Antibody substitutions against a VRR-NUC domain protein

How does an antibody grip a surface where charged arginines and acidic residues lie among prolines, alanines and exposed backbone? That is the chemical problem posed by this site of helices, loops and a short stretch of strand on a VRR-NUC domain-containing protein from Alcaligenaceae.

Target sequence: MRESLIEAHGLRLLTAAGQLFLKFTSPARRSVPDRIRLAPIPPEHRELVARYVSFVELKATGKKPTAAQEREHARLRALGYDVRVIDSKAGVNDYVNEVTT

Starting antibody Fv: VH: EVTLKESGPALVKPTQTLTLTCTFSGFSLTIRIYGVGWIRQPPGKALEWLANIRADDIKDYNPSLKNRLTISKDTSKNQVVLTMTNMDPVDTATYYCARVNTSLLDVWGQGTMVTVSS VL: DIQMTQSPSSLSASVGDRVTITCLASEDVLPIVAWYQQKPGKAPKLLIYAASQLESGVPSRFSGSGSGTDYTLTISSLQPEDFATYYCQQYWSLPFTFGGGTKVEIK

Predicted starting complex, target first:
């Protein structure tokens, strides 16, 4: 109850400031923090941040993101975050090679 | 320093196909967050977005023009090419290319004026 | 398509004046708005991204604000070099769309 009021207050203020304050959950995973905050990245820093943070949408072979997923991807990209859609093992291999070398 | 420069014909006849090349430096399309976009501006009028191509070869077109537009890239040459078919005098405009930095058009070329007349 | 309605279409102001330009989106673009300055014969220059974030090298007299459908560019003390046309742009939903522009003339 009191925690939910604190959380709602933060969400309102951060949204008004043009930031994302998303629920951070992992089913079957213990005690992750409640929220992730994503601020707009200055254009000159976006390349650097992309080396360390990616958002990855995994799809079955040949499947494309839904309209709802594309809308969320666009929101993340507009703040300057790297968003990837991968639908194959080969695509995963390429991604892993890129981010580990 | 990021720079982009548009090249192509200054004059095109109605019904012809326009081909514009954007040559850029200071960034590479080997880096996945980057892309190149095309925007046009008719004389005295507002800007209109035409197309983007991302480093991962994802292409987005303005739906009002998508049957007429083709965008492609040559990563090794630092070039992006826009082709627009069936040109009409209403397509007379200055055409800009710009860097797409994760959706944001952060650096623009100087523009090239294309006149469509018989 | 998201329409960006920009007002006024033109204005005249003196050096030192506070200038406010507004941009109304036809639907929620949730502060994914950019502002550009364009001088005659030149390409647009990015001023503001994400509605309120100042691009590197842009003078602090420029500021942006807004949320939802209503966005504002403010020049707190107009300078002679600020005469230009200003455009807003939403860049969250395809097709990306620009406002009609606001021409600022300095007396």
């Amino acid at each position: 109850m009191r925690e939910s009021l604190i959380e709602a207050h933060g969400l309102r203020l951060l949204t008004a400031a043009g930031q994302l304050f998303l629920k951070f959950t992992s089913p079957a995973r213990r005690s992750v923090p409640d929220r992730i905050r994503l601020a707009p990245i200055p254009p000159e820093h976006r390349e650097l941040v992309a080396r360390y943070v990616s958002f990855v949408e995994l799809k079955a072979t040949g499947k494309k993101p839904t309209a709802a997923q594309e809308r969320e991807h666009a929101r993340l990209r507009a703040l300057g975050y790297d968003v990837r859609v991968i639908d194959s093992k080969a695509g995963v291999n390429d991604y892993v090679n890129e981010v580990t070398t | 320093e990021v720079t982009l420069k548009e090249s192509g014909p200054a004059l095109v006849k109605p019904t012809q196909t326009l081909t514009l090349t954007c040559t850029f430096s200071g960034f590479s399309l080997t880096i996945r967050i980057y892309g190149v976009g095309w925007i046009r501006q008719p004389p005295g009028k507002a800007l209109e977005w035409l197309a983007n191509i991302r480093a991962d070869d994802i292409k987005d077109y303005n739906p009002s023009l998508k049957n007429r537009l083709t965008i492609s890239k040559d990563t090794s040459k630092n070039q992006v090419v826009l082709t627009m078919t069936n040109m009409d005098p209403v397509d007379t405009a200055t055409y800009y290319c710009a860097r797409v930095n994760t959706s944001l058009l952060d650096v623009w070329g100087q523009g090239t004026m294309v006149t469509v007349s018989s | 398509d998201i329409q960006m309605t920009q007002s006024p279409s033109s204005l005249s102001a003196s050096v030192g004046d506070r200038v406010t330009i507004t941009c109304l989106a036809s639907e929620d673009v949730l502060p994914i708005v950019a502002w550009y300055q364009q001088k005659p014969g030149k390409a647009p220059k990015l001023l503001i991204y994400a509605a309120s974030q100042l691009e590197s090298g842009v003078p602090s007299r420029f500021s942006g604000s807004g949320s939802g459908t209503d966005y504002t560019l403010t020049i707190s003390s107009l300078q002679p070099e600020d005469f230009a046309t200003y455009y807003c742009q939403q860049y969250w939903s395809l097709p990306f769309t620009f406002g009609g522009g606001t021409k600022v003339e300095i007396k």

Every structure here, like every gain, loss or tie, is computed rather than measured. HC and LC mark the antibody's heavy and light chains, and residues without a chain label belong to the target. Numbering runs sequentially along each chain, without an antibody numbering scheme. Each round modifies, and is compared with, the best design so far, called the template.

1. Problem: What does HC N101F do in CDR-H3? Solution: It brings a large predicted loss, and the template stays. The asparagine touches helical P43 and hydrogen-bonds to its backbone, while its own backbone bonds to R46. The variant cannot be modelled reliably, so it is only an inference that this polar niche has no room for a ring.

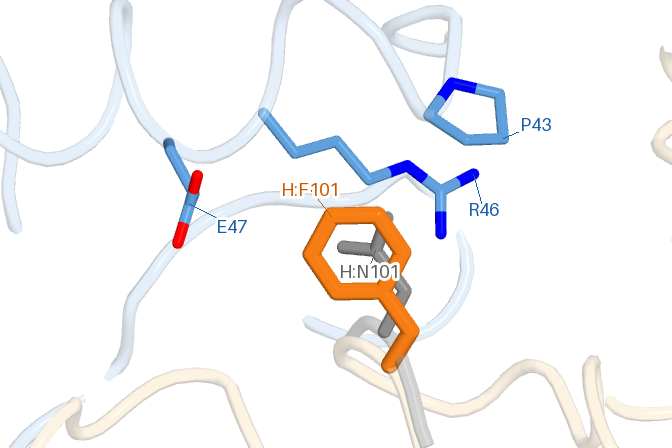
HC N101F is shown near P43, R46 and E47, with the old side chain gray, the new one orange and target residues blue. Only one of the repeated predictions is pictured each time, with dashes for its possible hydrogen bonds; the discussion ignores those that don't recur across predictions.

2. Problem: How does LC Q53Y fare in CDR-L2? Solution: It ranks higher and enters the template. Glutamine only rests against loop residue P40. Tyrosine keeps that contact and hydrogen-bonds to Q19 and the A17 backbone, suggesting that a ring tipped with a hydroxyl suits both the proline and its polar neighbors. Elsewhere, LC L30 now meets R75.

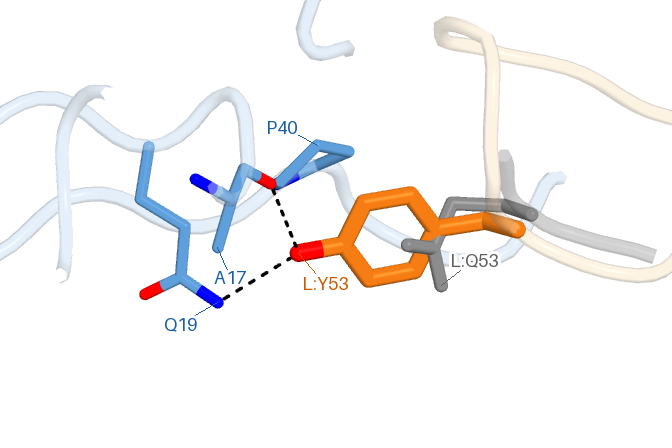
LC Q53Y is shown with A17, Q19 and P40.

3. Problem: What follows from LC Y53L at the same position? Solution: The variant is predicted to bind worse, so tyrosine stays. Leucine still touches P40, but its hydrocarbon side chain cannot hydrogen-bond to A17 or Q19, which probably explains the loss.

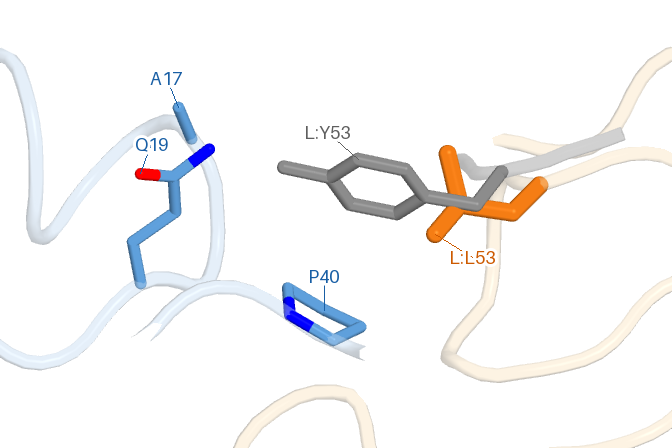
LC Y53L is shown with A17, Q19 and P40.

4. Problem: How does HC I31V in CDR-H1 compare? Solution: It ranks about the same and is not kept. Both side chains lie against helical E47, so isoleucine's extra carbon appears dispensable.

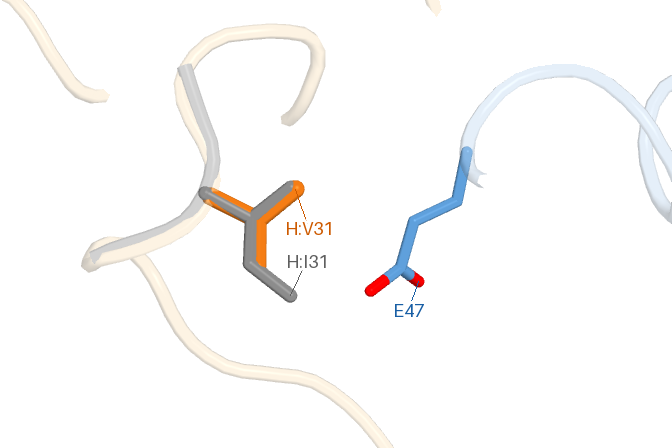
HC I31V is shown beside E47.

5. Problem: What comes of HC I31V/R32S/T102N with LC E55L? Solution: Predicted binding hardly changes, and the template stands. HC V31 still meets E47. HC S32 gives up a salt bridge to E98, but removes a positive charge near R84 and hydrogen-bonds to D82 and R84. HC N102 adds bonds to the G80 and Y81 backbone. LC L55 removes a negative charge near E44 and touches P43, while LC Y49 reaches I41. These effects may cancel, or each may be small.

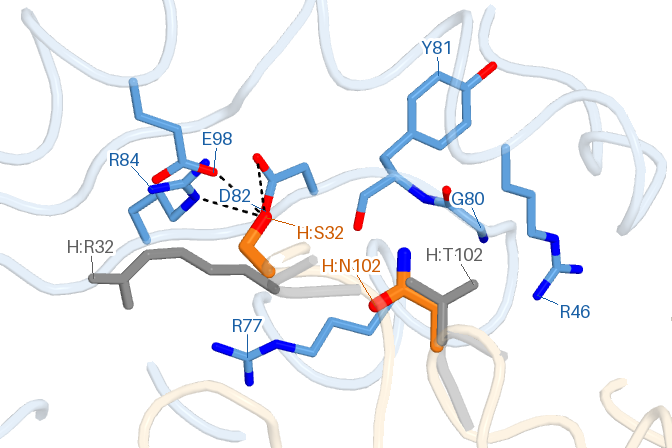
HC R32S/T102N is shown with R77, G80, Y81, D82, R84 and E98.

6. Problem: What is the effect of HC T102W in CDR-H3? Solution: The design ranks far lower and is set aside. Tryptophan keeps threonine's contacts with R77 and G80, adds Y81 and D82, and bonds to the Y81 backbone. Meanwhile D82 loses HC I33 and forms a salt bridge with HC R32. The contacts alone do not explain the drop, though the bulky ring may crowd this loop.

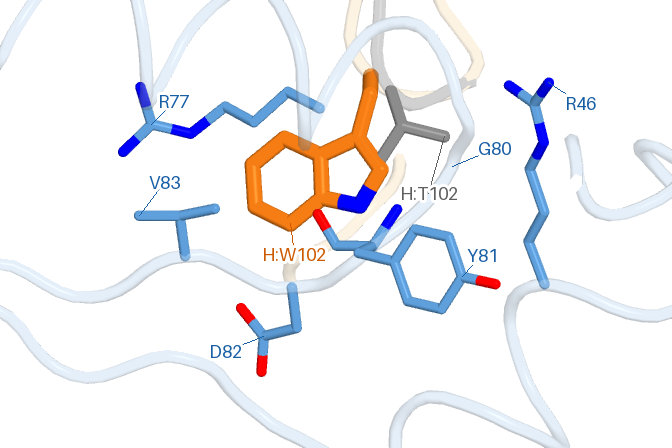
HC T102W is shown with R77, G80, Y81 and D82.

7. Problem: Where does LC S93L in CDR-L3 rank? Solution: It gives a predicted gain and is carried forward. Serine has no lasting target contact, whereas leucine lies against helical R71, and neighboring LC W92 gains a hydrogen bond to the R71 backbone. Leucine plausibly covers the arginine's hydrocarbon stem and helps seat the tryptophan.

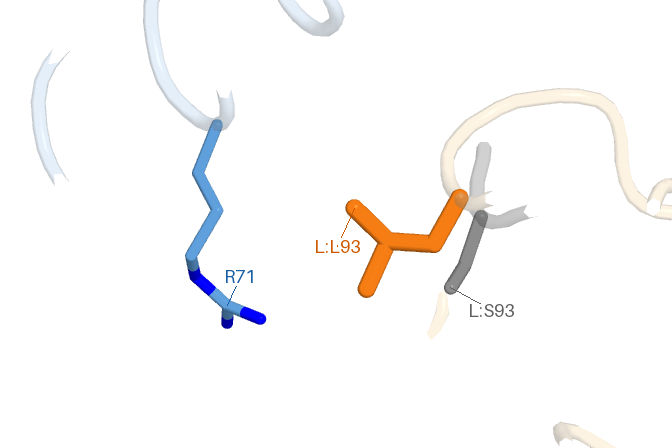
LC S93L is shown beside R71.

8. Problem: What happens with LC W92Q, one position along? Solution: It ranks lower, and tryptophan remains. The indole spreads over R71, A74 and R75 and bonds to the R71 backbone, while glutamine only grazes A74. This helix face seems to need a broad side chain.

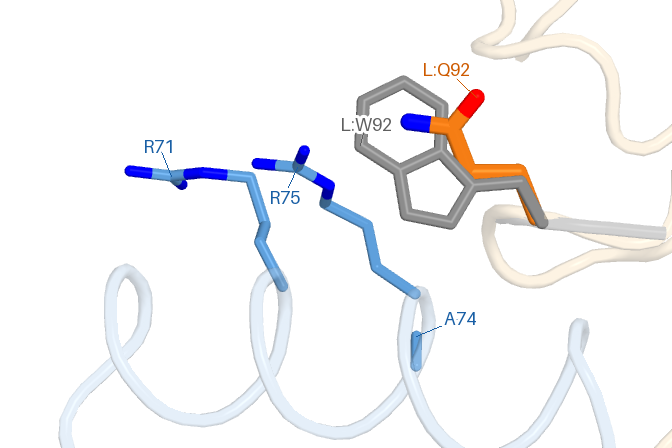
LC W92Q is shown with R71, A74 and R75.

9. Problem: What does LC Y53N do in CDR-L2? Solution: The result is a predicted loss, leaving the template as it is. Asparagine retains P40 but loses the bonds to A17 and Q19. Taken with glutamine and leucine, this suggests that neither polarity nor hydrophobicity is enough without tyrosine's reach.

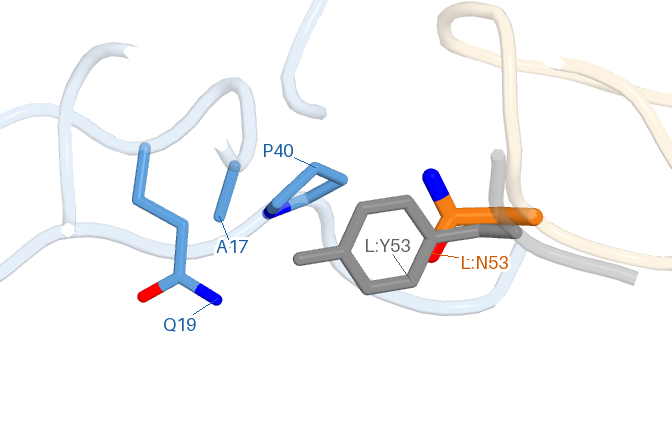
LC Y53N is shown with A17, Q19 and P40.

10. Problem: How does HC I31V with LC P31F/E55L/L94P fare? Solution: It is predicted to bind better, and all four substitutions join the template. In CDR-L1, LC P31 only brushes G18, while phenylalanine covers T15, A16 and G18 at a helix end. LC L55 again trades a like charge near E44 for contact with P43. HC V31 keeps E47, LC position 94 has no steady target contact before or after, and HC R54 now touches R77. Wider packing and less repulsion are plausible causes, but no single substitution can be credited.

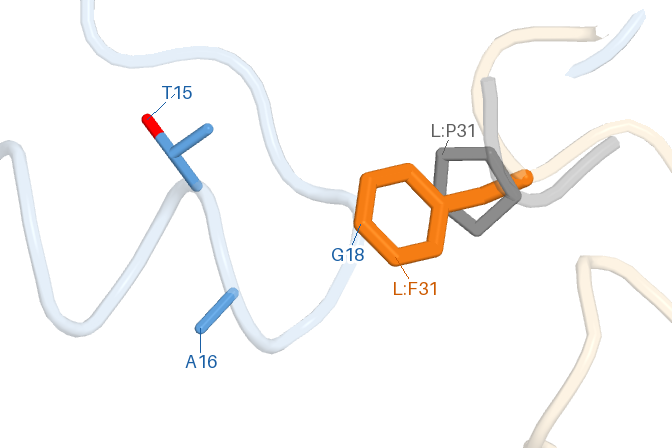
LC P31F is shown with T15, A16 and G18.

11. Problem: What follows from LC S52R in CDR-L2? Solution: The ranking is essentially level, so serine stays. Arginine turns a glancing contact with A17 into a fuller one but finds no charged partner. Elsewhere, LC Y49 gains I41, and HC R32 loses the salt bridge to D82 that it makes in the current template.

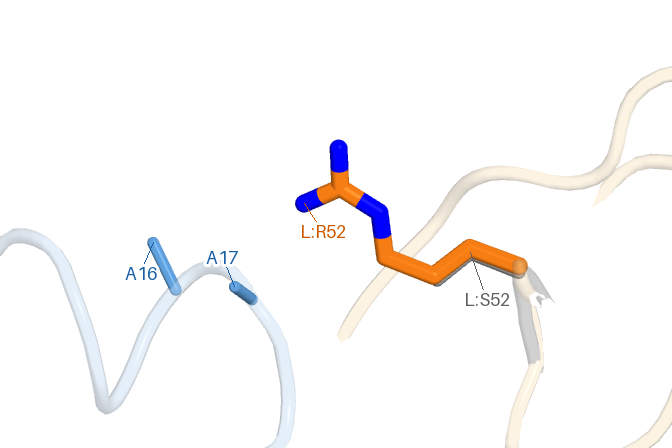
LC S52R is shown with A16 and A17.

12. Problem: How does LC Y91R in CDR-L3 compare? Solution: It is predicted to bind worse and is dropped. Tyrosine sits against helical A78, whereas arginine makes no stable contact, perhaps because an alanine offers its charge nothing. The bond from LC W92 to R71 and the bridge from HC R32 to D82 also go, although HC L104 gains P43 and LC Y49 gains I41.

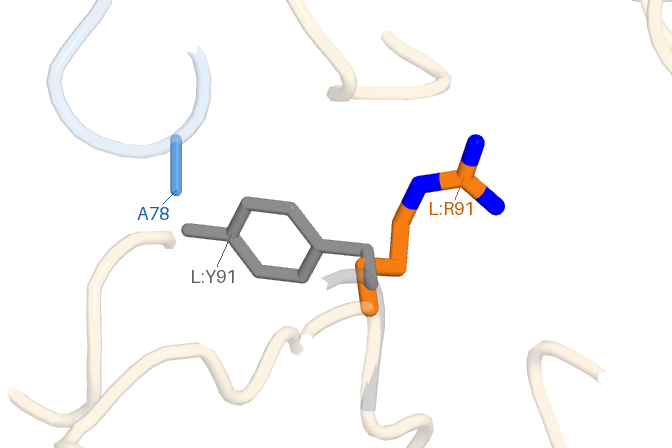
LC Y91R is shown beside A78.

13. Problem: What is the effect of LC L30E in CDR-L1? Solution: Predicted binding is about the same, and leucine is retained. Glutamate keeps the contact with R75 and adds a salt bridge to it. The cost of shedding water from the charges may offset their attraction.

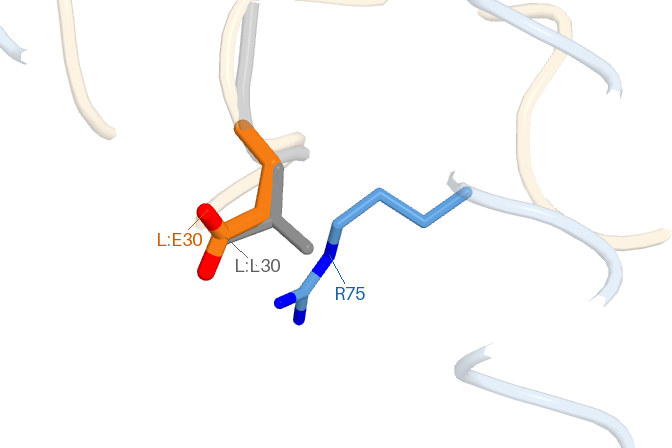
LC L30E is shown beside R75.

14. Problem: What comes of HC R32S/T102G with LC L30Y/F31G? Solution: The variant roughly ties with the template and is not adopted. HC S32 replaces the D82 salt bridge and the like charge near R84 with hydrogen bonds to both. HC G102 loses threonine's bond to R46 and contact with G80, merely skimming R46, R77 and A78. LC Y30 keeps R75, while LC G31 lets go of T15, A16 and G18. Relief near R84 might balance the lost packing, but the effects cannot be separated.

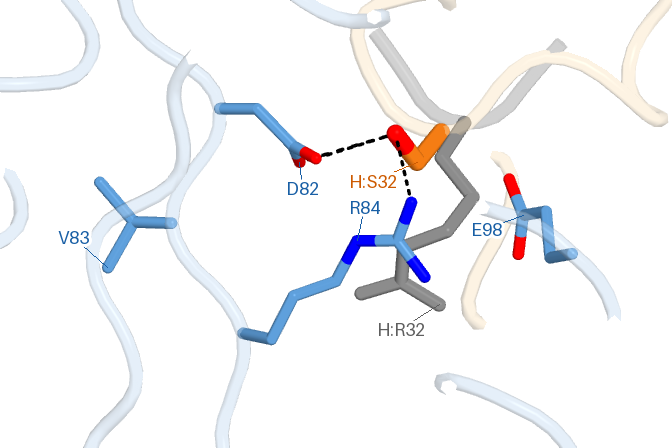
HC R32S is shown with D82, V83, R84 and E98.

15. Problem: Where does HC R32Q/Y34N/N101D with LC I32L rank? Solution: It ranks far lower, and nothing is carried forward. HC Q32 loses the D82 salt bridge, and HC N34 still bonds to E47 but no longer lies against it. HC D101 gains a salt bridge to R46 while losing the hydrogen bonds to P43 and R46. LC L32 keeps A78 but releases R75. In addition, HC T102 shifts from R46 and G80 to R77, and LC W92 loses its bond to R71. The disruption spans both chains, with no single cause isolated.

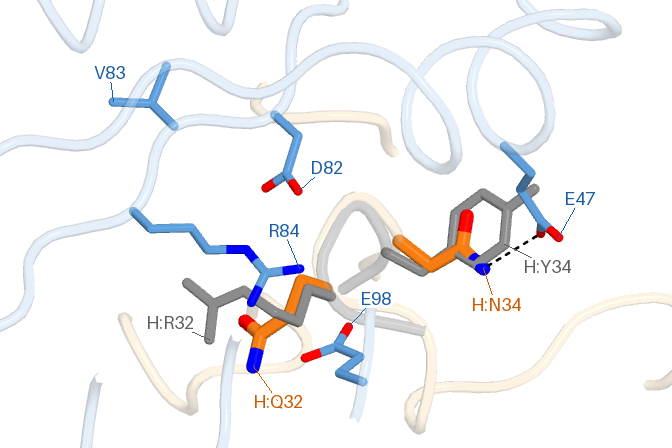
HC R32Q/Y34N is shown with E47, D82, R84 and E98.

16. Problem: What does LC W92D do in CDR-L3? Solution: A large predicted loss results, so the template holds. Aspartate forms salt bridges with R71 and R75 but gives up A74 and the bond to the R71 backbone. LC F31 also slides from T15 and A16 to Q19 and L79. As with glutamine, losing the broad ring is the likely cause, and complementary charge does not make up for it.

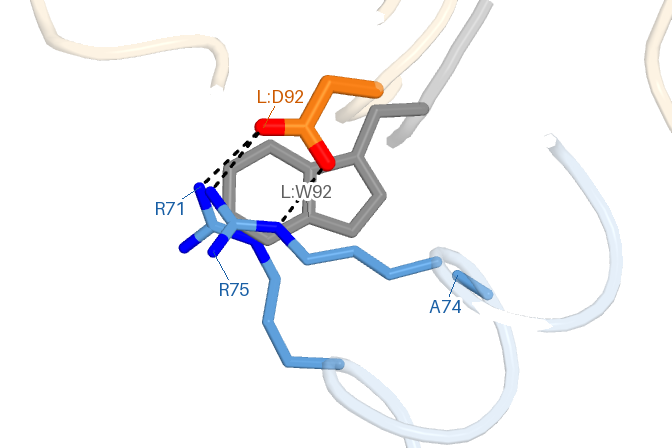
LC W92D is shown with R71, A74 and R75.

17. Problem: How does LC A50V fare in CDR-L2? Solution: Its rank is about unchanged, and alanine stays. Valine keeps P40 and also reaches G18 and L79, while HC R54 loses touch with R77. The extra bulk appears to fit without a net benefit.

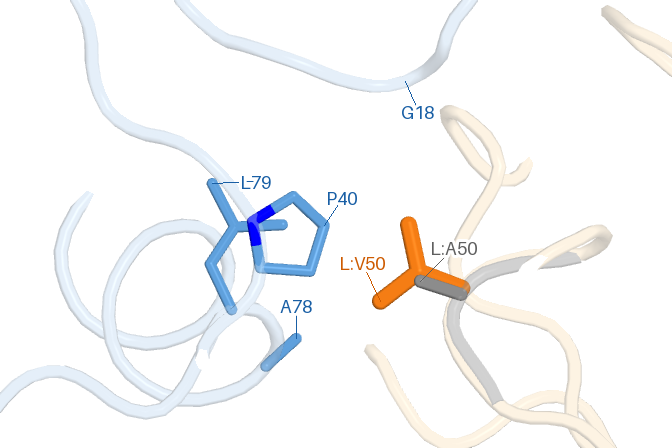
LC A50V is shown with G18, P40, A78 and L79.

The best design is the template from round 10, carrying HC I31V and LC P31F/Q53Y/E55L/S93L/L94P. It is predicted to bind far better than the start, and its interface is modelled with confidence.

Final sequence: VH: EVTLKESGPALVKPTQTLTLTCTFSGFSLTVRIYGVGWIRQPPGKALEWLANIRADDIKDYNPSLKNRLTISKDTSKNQVVLTMTNMDPVDTATYYCARVNTSLLDVWGQGTMVTVSS VL: DIQMTQSPSSLSASVGDRVTITCLASEDVLFIVAWYQQKPGKAPKLLIYAASYLLSGVPSRFSGSGSGTDYTLTISSLQPEDFATYYCQQYWLPPFTFGGGTKVEIK

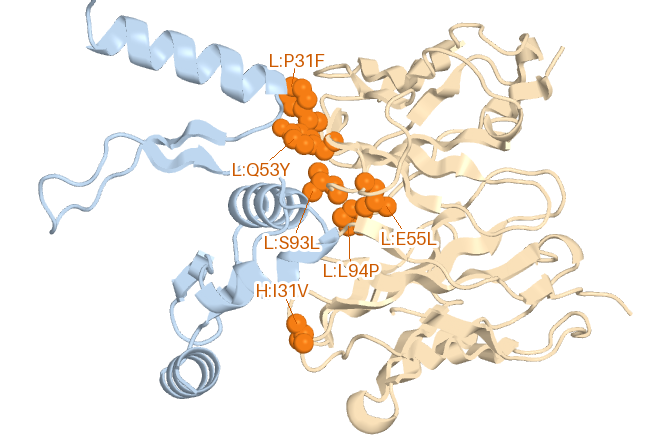
The final complex shows the target in pale blue and the antibody in pale orange, with side chains that differ from the start as orange spheres.

What does this target want from a binder? The predictions favor broad side chains that cover its surface and hydrogen-bond to its backbone. The clearest cases are tyrosine at LC 53, spanning P40, A17 and Q19, and tryptophan at LC 92 on the R71 helix, supported by leucine at LC 93. They also favor keeping tyrosine at LC 91 against A78 and compact residues in CDR-H3, with asparagine at HC 101 and threonine at HC 102. Phenylalanine at LC 31 and leucine at LC 55 have support only as part of a combination, while HC 31 and LC 30, 50 and 52 tolerate the alternatives tried. The predictions argue against large rings at HC 101 and 102, and against trading the aromatics at LC 53, 91 and 92 for smaller or charged residues, even where salt bridges result.